The target is a YqcC-like domain-containing protein from Vibrio, and the sequence shown may be just one domain of it.

Target sequence: MSRTLQLHCVLQQLEAELRRCQLWQSQPPSAQALSSQEPFAIDTLAPHEWLQWVFMPRMLALIEAEAPLPRGFALTPYFEEVWKDTPSHQPLLVLVMDIDRVCA

Starting binder, a nanobody: EVQLVESGGRLVRTGGSLRLSCAASGFLFSAWDMGWFRQAPGKEREVVAAISYNGSATWHADFVKGRFTISRDNAKNTVYLQMNSLKPEDTAVYYCAADFTGLQRPERKYQYWGQGTQVTVSS

Backbone model:
């Protein structure tokens, strides 16, 4: 299975899990919130909002275009820290770790 | 193959202006943040300016603020650096680079790099 197919599968699982946790939003954040220059938009977006509205759409665009994927990034340190005391989000963290592994 | 090709570097006098261009190919340019870096002889490479994938946010280092402006044209797969009020200390090789926003703290490493274009500012 190609890296792109593996990534697409993980992103589908991530959406499903965000929906199961009732974190998937129907309305986007404000344009101002989406314009953050901070890593992970830590000043304007919750961690799950950054996944849904920034990370996943940009990765899906790359997948649909069959374009080169970003490599060697690490999502895990951030999400591990912000969800360390939130056991219900552990399945989400596993999927984040899978993204890092696929894109290593 | 991903390529970033800088152009426009040359010799200019103090107080002069110069526009650098970086032509991108081999990747989905509109999905990537872009930055300009520079490296003077004997110094570490440093970030000069950055621009988000859709152009909505820009950042400029304090040492160039008010003098340099980053911009991009996604239809032309090109990022620019307009350099005004040039000083001898701006003499450096300027590099274009591409990265994916939000993946690291401010010290993030850019994934794709150009070969650089020389800018020389004479007194």
């Amino acid at each position: 299975m190609s890296r792109t197919l593996q990534l697409h599968c993980v992103l589908q699982q991530l959406e499903a899990e965000l929906r199961r946790c009732q974190l998937w939003q129907s309305q986007p954040p404000s344009a101002q919130a989406l314009s953050s220059q901070e890593p992970f938009a830590i000043d304007t977006l919750a961690p799950h909002e950054w996944l849904q509205w920034v990370f996943m759409p940009r990765m899906l665009a790359l997948i649909e275009a069959e374009a080169p994927l970003p490599r060697g990034f690490a999502l895990t340190p951030y999400f591990e820290e912000v969800w360390k005391d939130t056991p219900s989000h552990q399945p989400l963290l596993v999927l984040v770790m899978d993204i890092d592994r696929v894109c290593a | 193959e991903v390529q970033l090709v800088e152009s426009g570097g040359r010799l200019v006098r103090t107080g002069g202006s110069l526009r650098l261009s970086c032509a991108a190919s081999g990747f989905l340019f509109s999905a990537w943040d872009m930055g300009w870096f520079r490296q003077a002889p004997g110094k570490e490479r440093e970030v000069v300016a950055a621009i988000s994938y859709n152009g909505s946010a820009t950042w400029h280092a304090d040492f160039v603020k008010g003098r340099f402006t980053i911009s991009r044209d996604n239809a032309k797969n090109t990022v620019y650096l307009q350099m005004n009020s040039l000083k001898p200390e701006d003499t450096a090789v300027y590099y274009c680079a591409a990265d994916f926003t939000g993946l690291q703290r401010p010290e993030r490493k850019y994934q794709y790099w150009g070969q650089g274009t020389q800018v020389t500012v004479s007194s």

The target's site combines helical residues, including S35, W50, F55, R58 and L62, with loop residues such as S36 to F40, P68 to R71, and F73. Numbering is sequential along each chain and follows no antibody scheme. All structures and changes in binding are predictions, not measurements.

What do S56L and T58A do in the binder's CDR2? Together they give a predicted gain over the start, and this mutant becomes the incumbent, the design to beat. L56 rests against target S35, which serine only grazed, and A58 gains a backbone hydrogen bond to target Q37. Either substitution could be responsible.

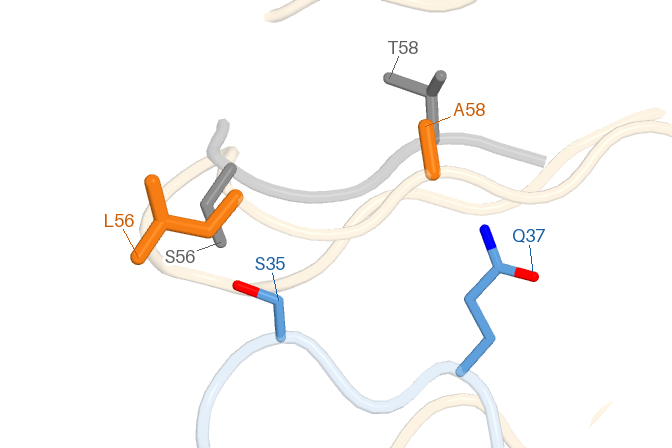
S56L and T58A beside target S35 and Q37, with old side chains gray, new ones orange and target residues blue. The close-ups each come from a single predicted structure, whose polar contacts are dashed; the text goes by what most predictions agree on, which may be fewer bonds.

How does CDR2 take Y53Q with L56R? The mutant comes out far behind in the prediction. In the incumbent, Y53 lies against target R58 and L56 against target S35. The mutant has no reliable modelled placement, so blaming the loss of that packing is only an inference.

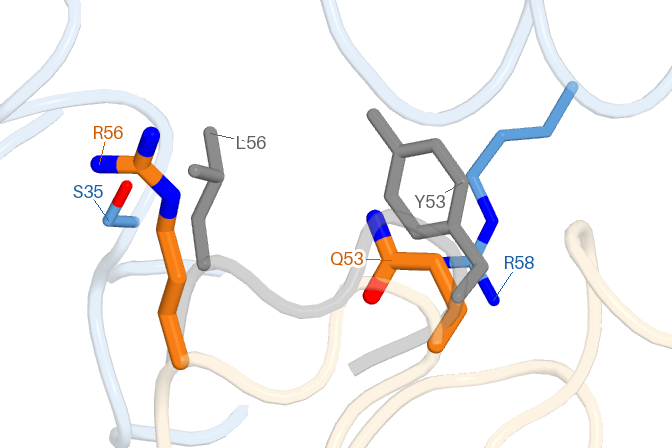
Y53Q and L56R with target S35 and R58.

What if Y53M is paired with F100Y in CDR3? The result is a large predicted loss. Binder F100 normally nestles among target F55, R58, M59, L62 and P70, while Y53 also meets R58. An added hydroxyl may suit this mostly nonpolar patch poorly, but the mutant cannot be placed with confidence, and losing the Y53 ring could matter too.

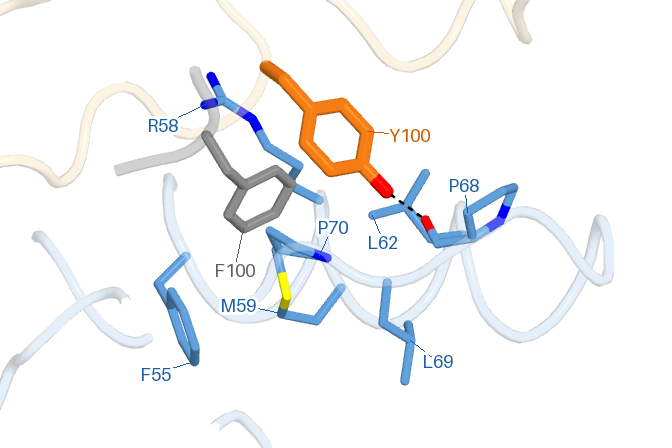
F100Y amid target residues including F55, R58, M59, L62 and P70.

How do two positive charges on the binder, A58R and T101K, fare? They are computed to be strongly unfavorable. The new arginine keeps the backbone hydrogen bond to target Q37, but K101 only brushes target F73 and A74, whereas threonine sat against F73. Charge beside an aromatic patch may be costly, though the arginine could share the blame.

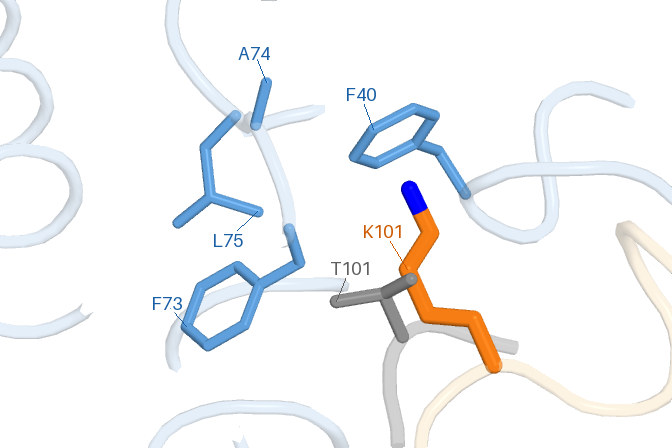
T101K with target F40, F73, A74 and L75.

Suppose F100Y comes with W32L in CDR1? This brings a large predicted loss. The pair removes the tryptophan lying on target L69 and P70 and alters the ring that also meets P70, and no trustworthy complex emerges. Both mutants carrying F100Y do badly, but neither isolates it.

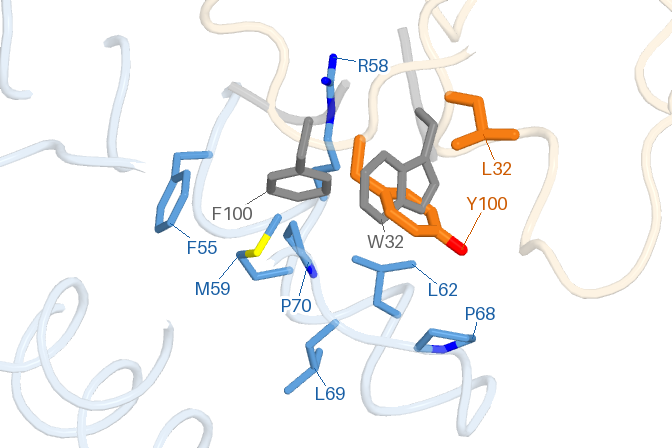
F100Y and W32L with target residues including F55, R58, L69 and P70.

What follows from binder substitutions A31V and A57G? The mutant comes out ahead in the prediction and is the new incumbent. V31 keeps alanine's backbone hydrogen bond to target R58 and its contact with L62, and adds packing against R58. G57 gives up packing on target S35 and merely skims S35 to Q37. Valine's extra nonpolar surface or glycine's flexibility might explain the gain.

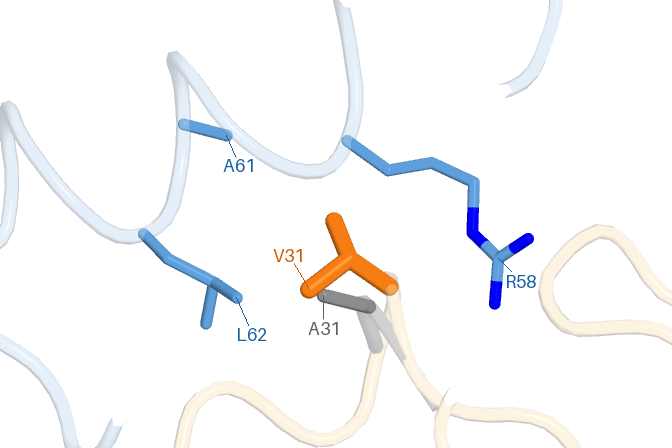
A31V with target R58, A61 and L62.

How does CDR1 respond to F27I and W32F? The pair is computed to be unfavorable. I27 loses the contact with target P68, and F32 leaves L69 and P70, only grazing R58. CDR2 picks up other contacts, but these apparently do not replace large rings lying against the target's prolines.

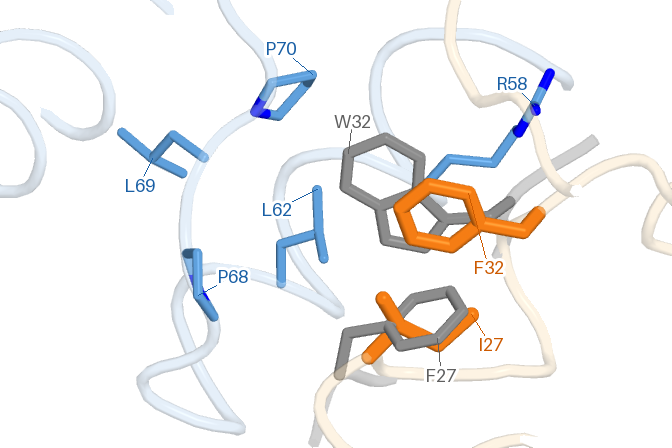
W32F and F27I with target R58, L62, P68, L69 and P70.

What does G57L do alone? It puts the mutant far behind in the prediction. Binder G57 lies just within reach of target S35, S36 and Q37, and with leucine no dependable bound arrangement is found. The position may lack room, or may need a backbone shape that leucine disfavors.

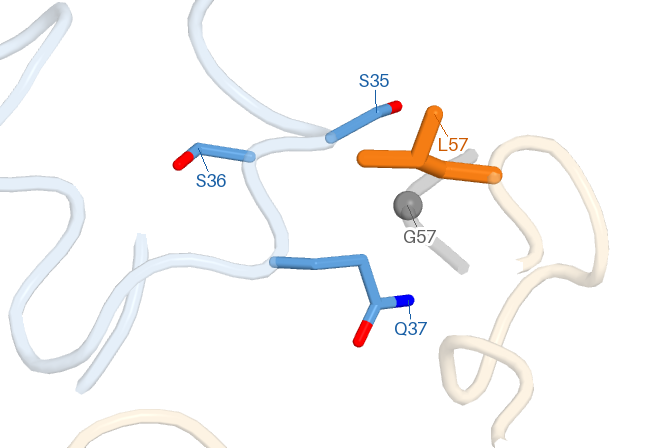
G57L with target S35, S36 and Q37.

And T101V alone, in CDR3? It yields a predicted gain and joins the incumbent. Threonine packed against target F73, and valine reaches F40 and W50 as well. Exchanging a hydroxyl for a methyl hardly changes size, so this aromatic cluster probably prefers a nonpolar partner, consistent with the earlier lysine mutant.

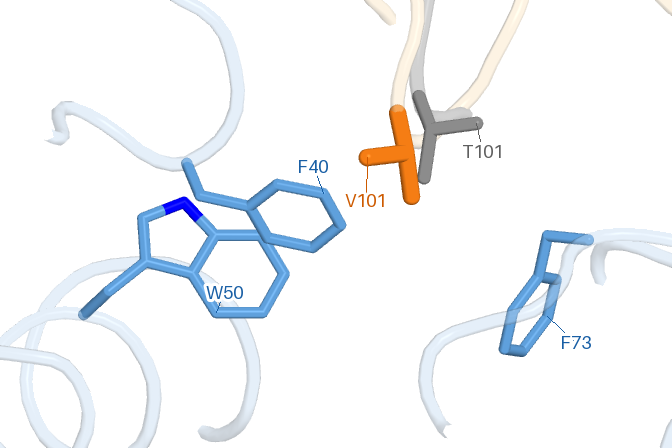
T101V with target F40, W50 and F73.

What happens when the binder takes D33Y and Y53W? The prediction is about level, and the incumbent stays. Y33 trades a salt bridge with target R58 for packing against it, while the new tryptophan covers target V54 as well as R58. Added aromatic contact may offset the lost charge pair.

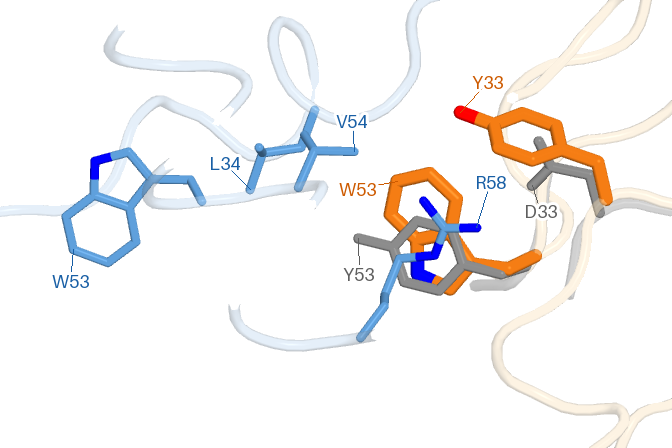
Binder Y53W and D33Y with target L34, W53, V54 and R58.

How do P106K and E107A in CDR3 turn out? They are computed to be favorable, and both are carried forward. Neither position holds a lasting contact with the target, before or after. Nearby, however, binder R105 gains a salt bridge with target E38 and a hydrogen bond to the Q37 backbone, and binder L103 now rests on E38. The effect seems indirect, perhaps through the loop's shape or its more positive charge.

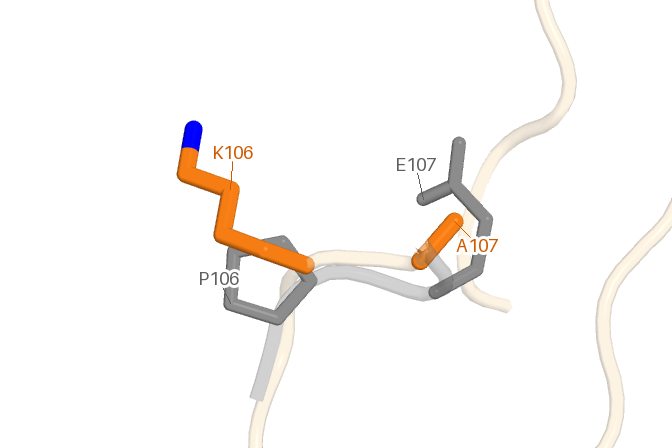
P106K and E107A, with no target residue near enough to draw.

Where do L103P and Y112W leave the binder? It roughly ties with the incumbent in the prediction, so neither is kept. P103 retains contact with target Q37 but not E38, while W112 settles against target P68. Elsewhere some packing is added and binder A58 loses its hydrogen bond, so the changes may cancel.

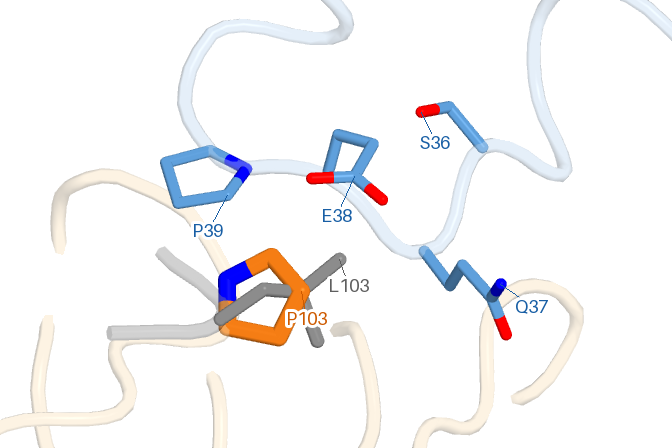
L103P with target S36, Q37, E38 and P39.

What about D33L with Q104K? The predicted loss is large. Binder L33 cannot form the salt bridge and scarcely meets target R58, unlike the earlier tyrosine, which packed against it. K104 loses a faint contact with target P39, and binder L103 comes away from Q37 and E38. Either region could account for the result.

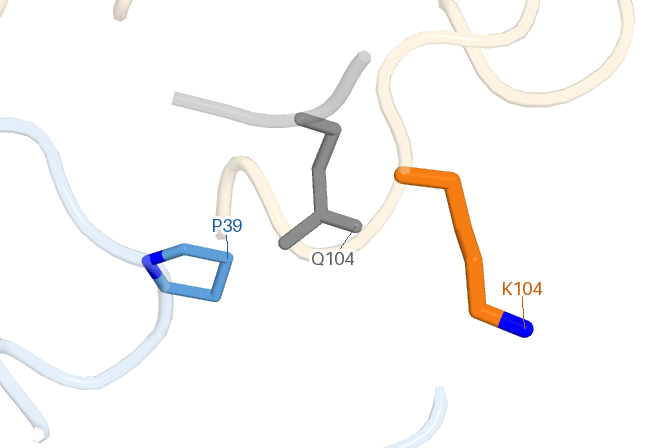
Q104K with target P39.

Does the charge reversal R108E in CDR3 matter? It is computed to be about neutral and is not adopted. Neither side chain stays in contact with the target, which probably explains the indifference.

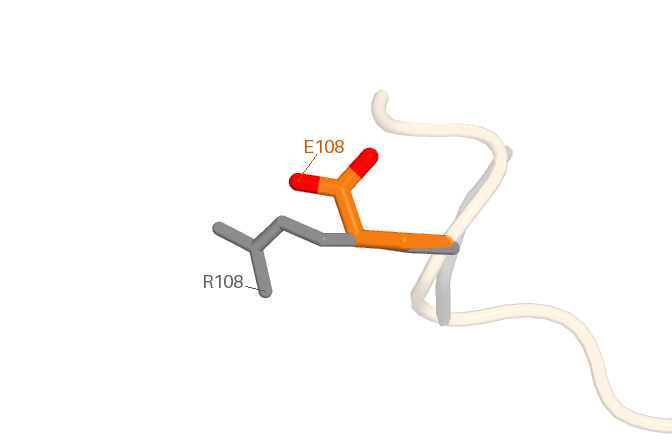
R108E, with no target residue within drawing range.

How does the binder do with F27Y and R105Y? It comes out behind in the prediction. Y27 sits more firmly on target P68, but Y105 gives up both the salt bridge to target E38 and the hydrogen bond to Q37, and binder L103 slips off E38. Those losses plausibly outweigh the added packing.

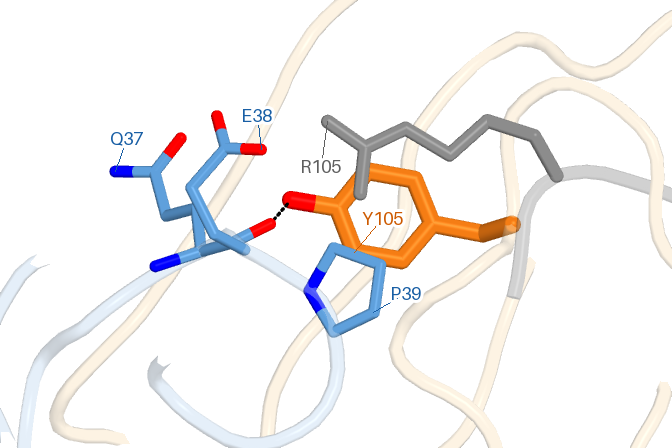
R105Y with target Q37, E38 and P39.

What if G57L is combined with A58T, restoring the starting threonine? The pair is computed to be strongly unfavorable. In the incumbent, G57 skims target S35 and S36 and A58 makes its backbone hydrogen bond to Q37, whereas the mutant's placement is uncertain. G57L alone behaved similarly, so leucine is the likelier cause.

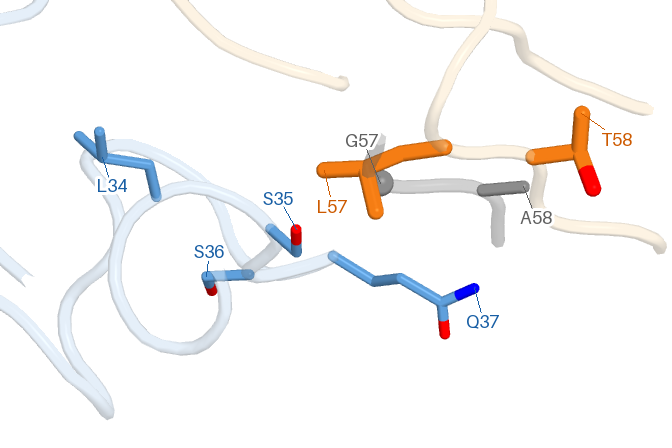
G57L and A58T with target L34, S35, S36 and Q37.

What comes of G26W in CDR1 with G57N in CDR2? The mutant shows a large predicted loss. W26 loses glycine's light touch on target P68. N57 does press against target S35 and S36, but binder L56, V101 and L103 lose their packing on S35, L75 and E38, respectively. Bulk at position 57 may shift the binder, though W26 could contribute.

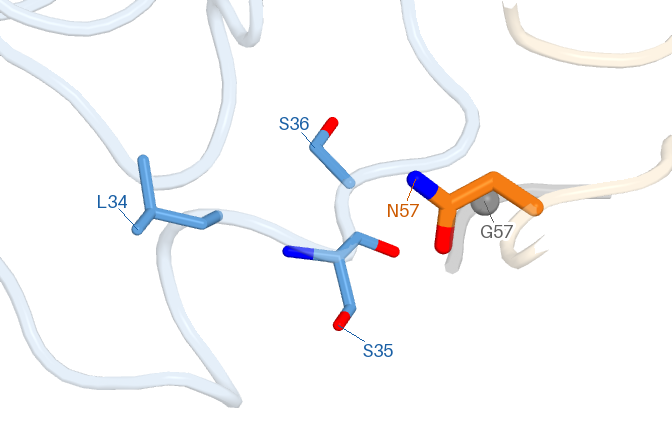
G57N with target L34, S35 and S36.

The best design overall carries A31V, S56L, A57G, T58A, T101V, P106K and E107A. It comes out far ahead of the start in the prediction, with a confidently modelled interface.

Final sequence: EVQLVESGGRLVRTGGSLRLSCAASGFLFSVWDMGWFRQAPGKEREVVAAISYNGLGAWHADFVKGRFTISRDNAKNTVYLQMNSLKPEDTAVYYCAADFVGLQRKARKYQYWGQGTQVTVSS

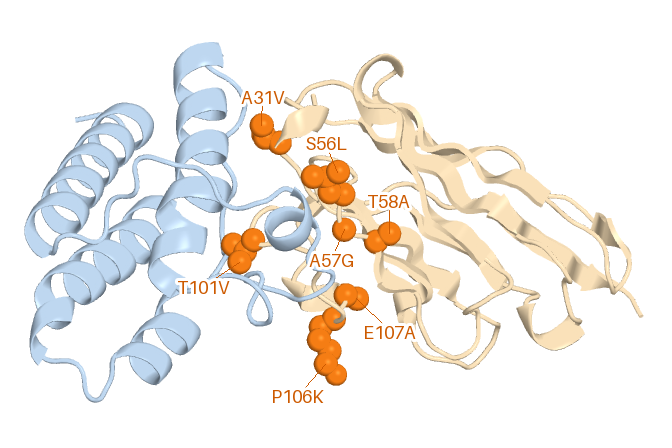
The whole final complex, with the target pale blue, the binder pale orange and side chains that differ from the start as orange spheres.

Against this target, the predictions favor nonpolar side chains at the center of the interface: binder F100 among target F55, M59, L62 and P70, and a compact V101 against F40, W50, F73 and L75. They favor surrounding target R58, with backbone hydrogen bonds from binder V31 and F100, an aromatic ring at 53, and a salt bridge from D33, although tyrosine there is tolerated alongside Y53W. Binder W32 and Q111 cover target P70.

Along target S35 to E38, the favored binder offers leucine at 56, glycine at 57, a backbone hydrogen bond from A58, packing from L103 and a positive R105 to pair with E38. Residues outside the interface, such as binder 106 and 107, can help establish those contacts.

The clearest thing to avoid is bulk at binder position 57. Paired substitutions also caution, less conclusively, against a hydroxyl at 100, lysine at 101, a smaller side chain at 32, leucine at 33, and giving up the ring at 53 or the arginine at 105.